Interviewer: The target is thioredoxin from Pseudomonadota.
Target sequence: MDFLCDVGEADFEERVVARSHQVPVLVDIGAGWCGPCRVLTPLLERLAKEYGGAFVLANVDADENMKLAGRHKVRGFPTVIAYSRGGEIDRFHSAQTEGFLRRFIDGVIARHAAQAAGQLA
Starting binder: DEEMTEEEFMREFEEFLDDFEQFFREMVANGEMNEEEYRRKFERYREAYLDYFEERFERERRR

Predicted starting complex, target first:
Amino acid sequence: MDFLCDVGEADFEERVVARSHQVPVLVDIGAGWCGPCRVLTPLLERLAKEYGGAFVLANVDADENMKLAGRHKVRGFPTVIAYSRGGEIDRFHSAQTEGFLRRFIDGVIARHAAQAAGQLA
Amino acid sequence: DEEMTEEEFMREFEEFLDDFEQFFREMVANGEMNEEEYRRKFERYREAYLDYFEERFERERRR
């Protein structure tokens, strides 16, 4: 699936930053020892499939990619960062309800589309 | 001007590291890791975060 991947330091620029010019990318930064991460990640994966490629989910294991977590100034797990057009446009942290996730995702998709249609600073 | 001073950059990293350390303390309090794991794991994250800063600062200096 092109909209669901595991990403690390070596391919982050290509699979997240560059990719976010075509489709929003949600970067899920977490760790296996983190209980809330084990709840959130499967939920995001299910939503990525349901949304059919309207956004890309990039899962990052922070224990294996500590510099990438540092780059994003991650202060706790899970942290989800939305990328659009090469840059971060929104983020949240900690476990969330499915309703919250849907609103977050819908907002990211809408902002991505709005930037393409008539970006105004 | 276009780049932060090293002191400003380090101050920003230290501020968010304080928040990140609180997250680890919560994990200890919740029983998801013990004190020994906390000390080792947080230290490794701290070192990796600082290493990222040094790499970025060096790259910008070469410009």
């Amino acid at each position: 699936m092109d909209f669901l991947c595991d990403v690390g330091e070596a391919d982050f620029e290509e699979r997240v930053v560059a990719r976010s010019h075509q489709v929003p990318v949600l970067v899920d930064i977490g760790a296996g020892w983190c209980g809330p991460c084990r709840v959130l990640t499967p939920l995001l994966e299910r939503l990525a499939k349901e949304y059919g490629g309207a956004f890309v989910l990039a899962n990052v294991d922070a224990d294996e990619n500590m510099k990438l977590a540092g780059r994003h100034k991650v202060r706790g797990f899970p942290t989800v960062i939305a990328y659009s057009r090469g840059g971060e446009i929104d983020r949240f942290h900690s476990a969330q309800t499915e309703g919250f996730l849907r609103r977050f995702i819908d907002g990211v998709i809408a902002r991505h589309a709005a930037q393409a249609a008539g970006q105004l600073a | 001007d276009e780049e932060m001073t090293e002191e400003e950059f380090m101050r920003e990293f230290e501020e968010f590291l304080d928040d990140f350390e609180q997250f680890f303390r919560e994990m200890v309090a919740n029983g998801e890791m013990n004190e020994e794991e906390y000390r080792r794991k947080f230290e490794r994250y701290r070192e990796a975060y600082l290493d990222y800063f040094e790499e970025r600062f060096e790259r910008e200096r070469r410009r």
Everything here is computed, with no lab measurement behind it: the structures are predicted, and each edit is judged by how favourably a structure prediction model rates the interface. Take the starting binder as the first baseline, meaning the best design so far. In its first helix, Phe23 becomes isoleucine. What does Phe23Ile do?

Designer: The predicted effect is strongly negative, so the baseline keeps Phe23. In the baseline, this phenylalanine lies against the target's Trp33, Gly76 and Phe77. With isoleucine, the model no longer settles on a confident placement of the binder, so there are no new contacts to read. A likely reason is the loss of the aromatic ring: isoleucine is still greasy, but it is smaller and cannot offer a flat face to Trp33 and Phe77.

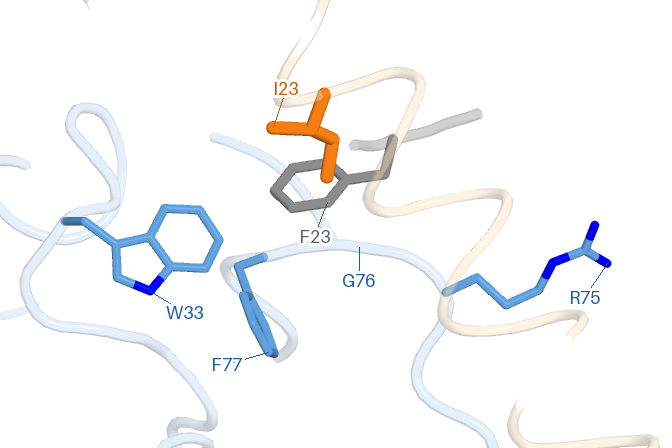
Phe23Ile, with the old side chain in gray, the new one in orange and the target's Trp33, Arg75, Gly76 and Phe77 in blue. Only one of the repeated predictions is pictured each time, with dashes for its possible hydrogen bonds; the text follows the consensus of the predictions, so the two can differ.

Interviewer: Staying in the first helix, the next variant is Phe13Leu. How does it fare?

Designer: Computed binding goes up by a large margin, and Phe13Leu is carried forward into the baseline. The contacts don't really explain why. Neither Phe13 nor Leu13 holds a steady contact with the target. The one recorded gain is nearby, where the binder's Phe16 now also rests against the target's Val74. The edit may act indirectly, through the binder itself, but that is a guess.

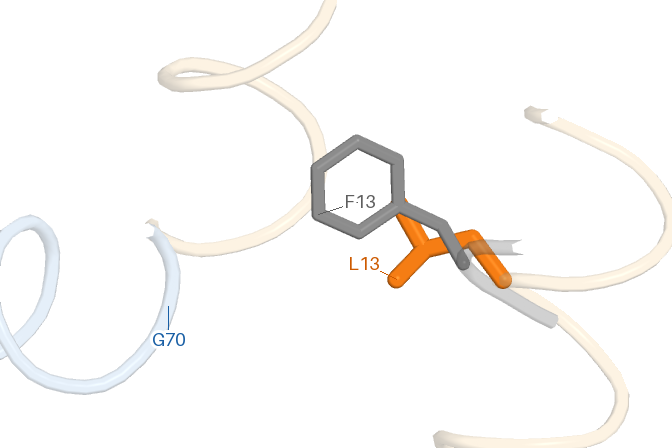
Phe13Leu on the binder's first helix, with the target's Gly70 drawn.

Interviewer: Phe24 is next to Phe23 in sequence. What happens with Phe24Tyr, which keeps the ring and adds a hydroxyl?

Designer: A large negative predicted effect, so Phe24 stays. In the baseline it packs against the target's Trp33. With tyrosine, the model again finds no confident placement, which leaves no new contact to inspect. Since the two side chains differ only by that hydroxyl, the added polarity is the natural suspect: this spot beside Trp33 seems to favor a purely nonpolar ring.

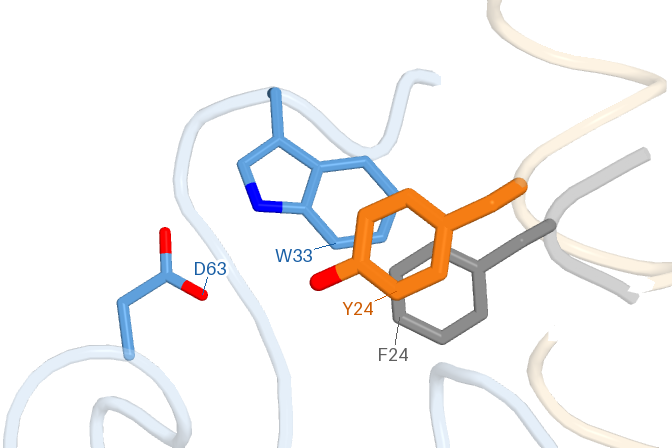
Phe24Tyr, shown with the target's Trp33 and Asp63.

Interviewer: Now the loop between the two helices, where the edit is Met33Leu. One greasy side chain replaces another. Does it matter?

Designer: It does: the predicted effect is positive, and Leu33 joins the baseline. Both side chains pack against the target's Trp33, so the contact list is the same before and after. Leucine is branched and less flexible than methionine, which may let it hold its place against Trp33 at less cost. That is an inference, as the contacts alone show no difference.

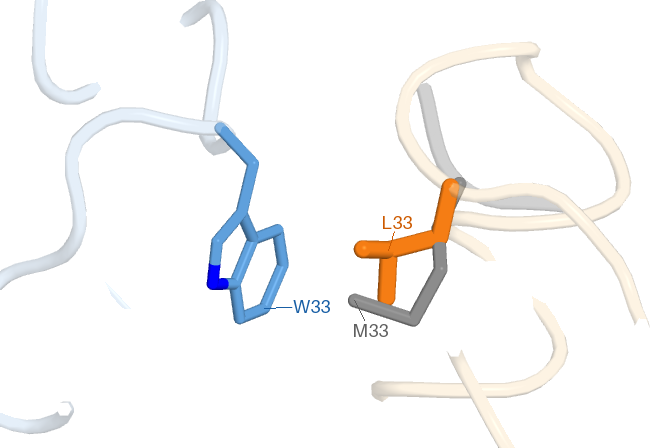
Met33Leu in the binder's loop, beside the target's Trp33.

Interviewer: Lys41 sits in the second helix. What does Lys41Arg do, keeping the positive charge?

Designer: Almost nothing; computed binding is about level, and the baseline keeps lysine. Lys41 packs on the target's Trp33 and forms a salt bridge with its Asp63. Arginine does both, and also packs against Asp63. With the charge preserved and the same partners in reach, a near-even result is unsurprising.

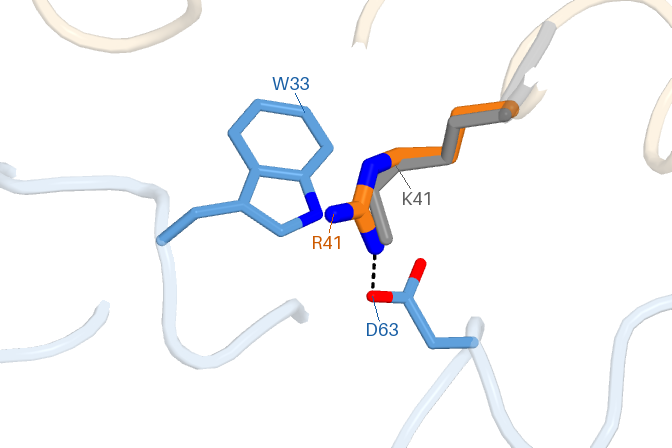
Lys41Arg, with the target's Trp33 and Asp63.

Interviewer: Further along that helix, the variant is Asp51Glu. The charge stays and the side chain grows by one carbon. What is the outcome?

Designer: Computed binding goes up, and Glu51 enters the baseline. In the baseline before this edit, Asp51 makes only marginal contact with the target's Lys67. Glu51 packs along that lysine and forms a salt bridge with it. The extra length probably helps the negative charge reach its positive partner.

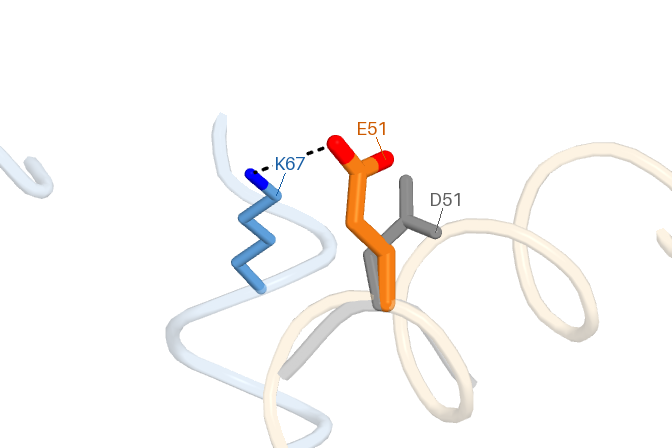
Asp51Glu on the second helix, facing the target's Lys67.

Interviewer: Arg56 lies near the end of the same helix. What about Arg56Asp, which reverses the charge?

Designer: The predicted effect is negative, and Arg56 is kept. Neither side chain has a steady contact with the target. Elsewhere, the binder's Lys41 no longer packs on the target's Asp63, and its Phe53 no longer packs on the target's Arg71. Those losses go along with the drop, but nothing in the contacts shows how a change at position 56 would cause them.

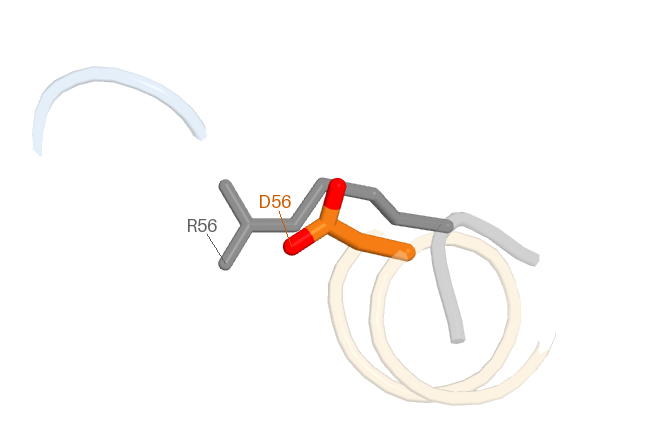
Arg56Asp near the end of the second helix, with no target residue close enough to be drawn.

Interviewer: Back in the first helix, Phe20Leu swaps a ring for a smaller greasy side chain. How does it do?

Designer: Computed binding goes down, so Phe20 remains. Phe20 packs on the target's Arg75, Gly76 and Phe77, while Leu20 keeps only Arg75. Leucine is smaller and has no ring, which plausibly explains the lost coverage. The surroundings shift too: the binder's Phe9 now meets Lys73 and its Asp19 packs on Arg75, but Phe16 loses Val74 and Lys41 loses its packing on Asp63. By the prediction, the gains don't make up for the losses.

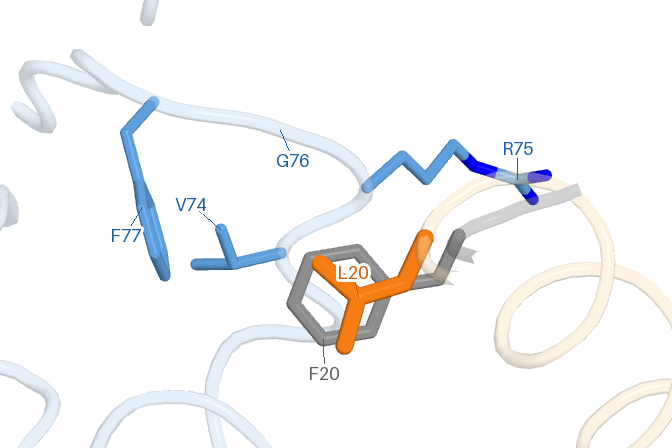
Phe20Leu, with the target's Val74, Arg75, Gly76 and Phe77.

Interviewer: Tyr45 is in the second helix. Tyr45Phe removes only the hydroxyl. Is that a small matter?

Designer: Far from it: the predicted effect is strongly negative, and Tyr45 stays. The ring still packs on the target's Ala62, Met66 and Phe77. What vanishes is the hydrogen bonding, which in the baseline reaches the backbone of Ala62 and Asp63 as well as the side chain of Asp63. Phenylalanine has no polar group to replace it. Lys41 also stops packing on Asp63, but the lost hydrogen bonds look like the likelier cause.

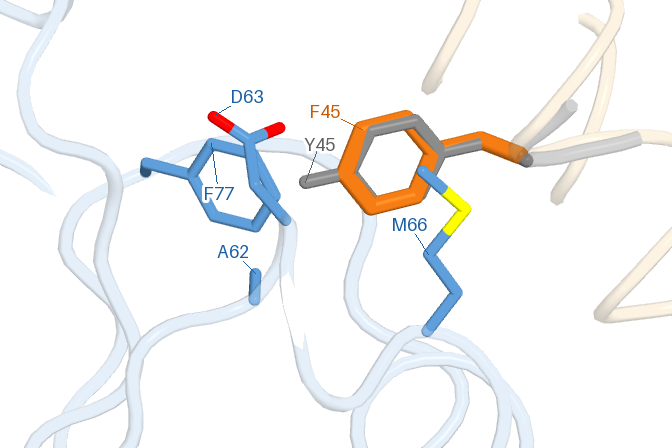
Tyr45Phe, beside the target's Ala62, Asp63, Met66 and Phe77.

Interviewer: Position 51 now holds glutamate. What does Glu51Phe do, trading the charge for a large ring?

Designer: Computed binding falls sharply, and the baseline keeps Glu51. Its packing and salt bridge with the target's Lys67 both disappear, and Phe51 finds no steady contact of its own. An uncharged ring cannot pair with a lysine's charge as glutamate does. Neighbors suffer as well: Tyr52 loses Lys67, Phe53 loses Arg71 and Lys41 loses its packing on Asp63, while Asp19 gains packing on Arg75.

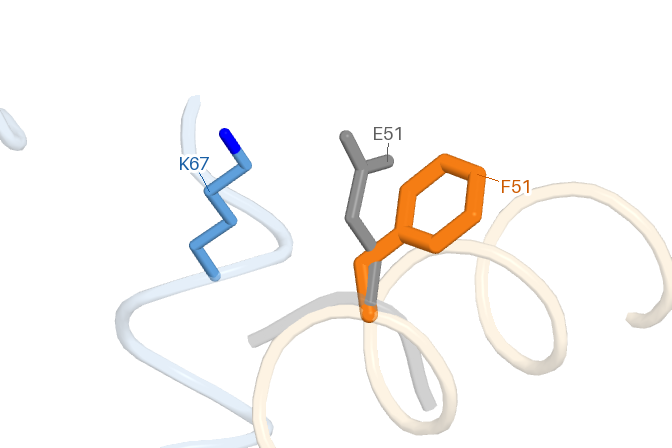
Glu51Phe, with the target's Lys67.

Interviewer: Lys41 comes up again, this time as Lys41Leu, with no charge at all. What does the model say?

Designer: No real change in computed binding, so lysine is retained. Leu41 still packs on the target's Trp33 but gives up the salt bridge and the packing with Asp63. The greasy contact with Trp33 may offset what is lost, since leucine is fully nonpolar. Together with the arginine variant, this suggests that the model gives the salt bridge here little net weight.

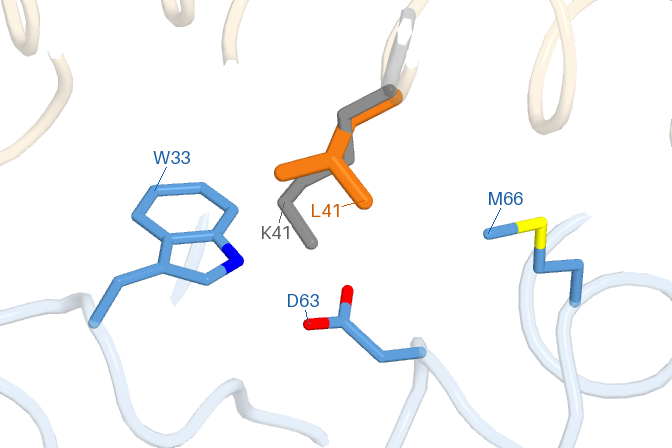
Lys41Leu, with the target's Trp33, Asp63 and Met66.

Interviewer: And Tyr45Ile, which takes away both the ring and the hydroxyl?

Designer: Another large negative predicted effect, and Tyr45 holds its place. The model reaches no confident placement, so the new contacts can't be read. Isoleucine can supply neither the hydrogen bonds to Ala62 and Asp63 nor an aromatic ring to lie against Ala62, Met66 and Phe77. The phenylalanine variant already shows that a ring without the hydroxyl is not enough.

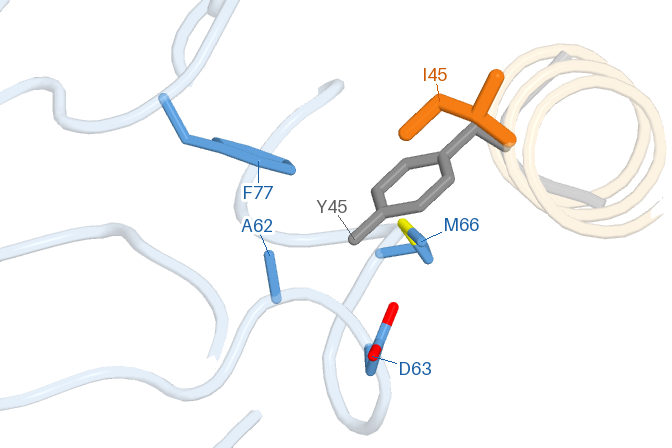
Tyr45Ile, with the target's Ala62, Asp63, Met66 and Phe77.

Interviewer: Phe53 is two residues on from Glu51. What does Phe53Met do?

Designer: It sends computed binding down by a wide margin, and Phe53 is kept. Phe53 packs on the target's Gly70, Arg71 and Lys73; Met53 holds on to Lys73 alone. Methionine is nonpolar but lacks the broad ring, which may be why it covers less. Other contacts are reshuffled: Glu12 gains a salt bridge with Lys73 and Asp19 gains packing on Arg75, while Phe16 loses Val74 and Lys41 its packing on Asp63. Even a new salt bridge doesn't rescue the variant in the prediction.

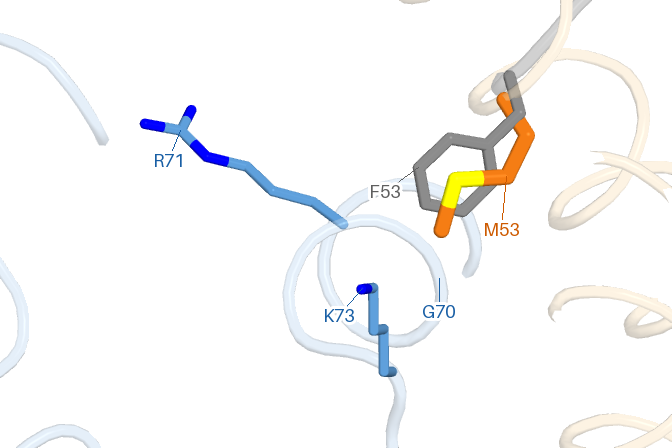
Phe53Met, with the target's Gly70, Arg71 and Lys73.

Interviewer: Met4 is in the loop at the start of the binder. How does Met4Gln turn out?

Designer: Roughly neutral, and the baseline is unchanged. Neither methionine nor glutamine has a steady contact with the target, which fits the flat result. The only recorded difference is that Lys41 stops packing on Asp63, and that doesn't register as a meaningful loss.

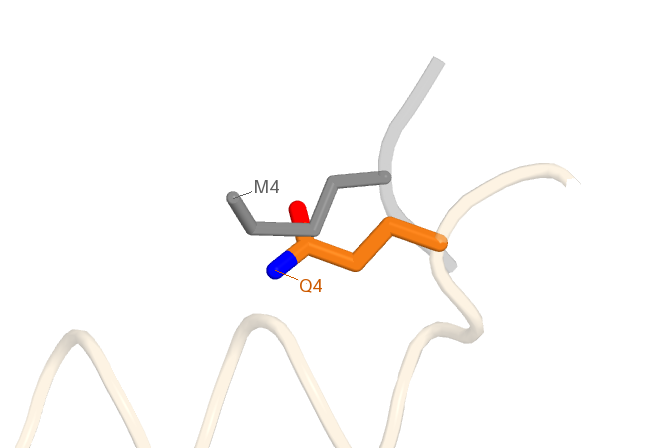
Met4Gln near the start of the binder, with no target residue close enough to be drawn.

Interviewer: One more edit at position 41: Lys41Glu, which turns the positive charge negative. What happens?

Designer: The predicted effect is strongly negative, so lysine stays. The model also places the binder differently on the target. Glu41 gives up Trp33 and Asp63 and instead forms a salt bridge with the target's Arg38. In the original placement, glutamate would bring a negative charge up to the negative Asp63, and that repulsion is a plausible reason for the shift.

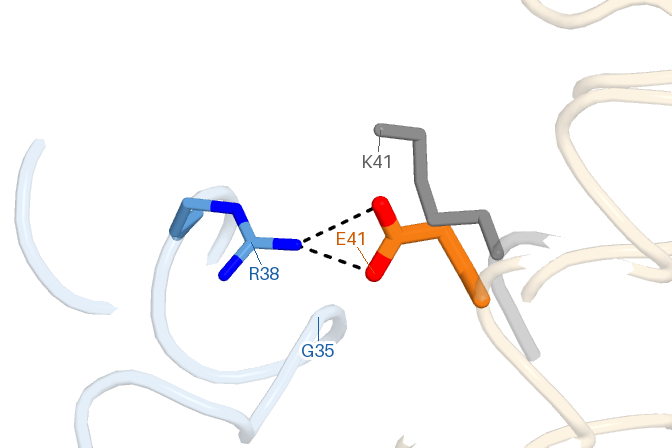
Lys41Glu, with the old binder laid onto the new placement and the target's Gly35 and Arg38 drawn.

Interviewer: Then Tyr49 in the second helix. What does Tyr49Trp do, with its larger ring system?

Designer: Computed binding goes down, and Tyr49 is retained. Tryptophan still packs on the target's Ala69, Gly70 and Val74, but its hydrogen bond moves from the backbone of Val74 to that of Met66. Around it, Asp19 gains packing on Arg75 and Phe20 on Val74, while Phe16 loses Val74, Lys41 loses its packing on Asp63 and Phe53 loses Arg71. The bulkier side chain perhaps fits less neatly here, though the contacts don't isolate one cause.

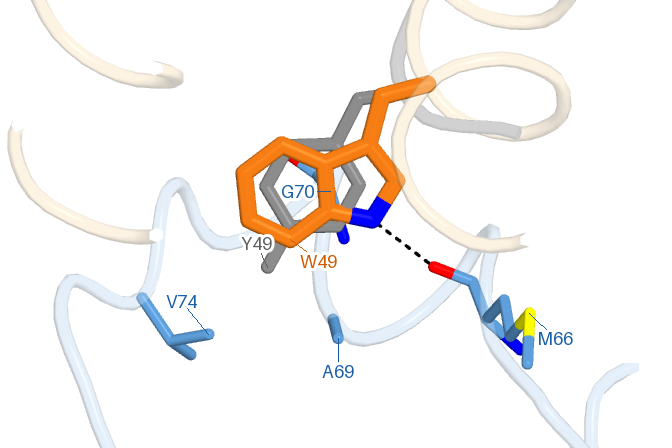
Tyr49Trp, with the target's Met66, Ala69, Gly70 and Val74.

Interviewer: So which design comes out best overall?

Designer: The one carrying Phe13Leu + Met33Leu + Asp51Glu. Its computed binding is far above the starting design's, and its predicted interface is confident.
Best design: DEEMTEEEFMRELEEFLDDFEQFFREMVANGELNEEEYRRKFERYREAYLEYFEERFERERRR

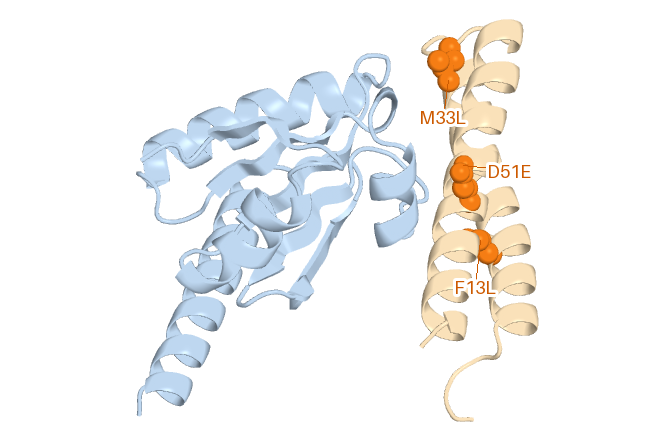
The whole complex, with the target in pale blue, the binder in pale orange and the side chains that differ from the start as orange spheres.

Interviewer: What does this target want from a binder?

Designer: The predictions favor a nonpolar, largely aromatic patch on the first helix. Around the target's Trp33, Gly76 and Phe77, positions 23 and 24 do best as phenylalanine: isoleucine fails at 23, and even an added hydroxyl fails at 24. Phe20 extends that patch over Arg75, and leucine is a poorer substitute. In the loop, position 33 also meets Trp33, and leucine is preferred to methionine.

The second helix needs more specific chemistry. Position 45 calls for tyrosine, whose ring packs on Ala62, Met66 and Phe77 while its hydroxyl serves Ala62 and Asp63. Position 49 also favors tyrosine over tryptophan. Position 51 wants a negative charge with enough reach for Lys67, so glutamate beats aspartate, and phenylalanine does badly. Position 53 wants a phenylalanine ring over Gly70, Arg71 and Lys73, not methionine.

Position 41 is more forgiving: lysine, arginine and leucine come out about even, but a negative charge near Asp63 is one to avoid.

Positions without steady target contact still deserve care. Position 4 tolerates its edit, yet Phe13Leu helps greatly and Arg56Asp hurts, for reasons the contacts leave open. Other interface residues, such as Phe16, Met27 and Glu55, are never varied here, so their importance remains an assumption. And whether any of these designs truly binds is unknown.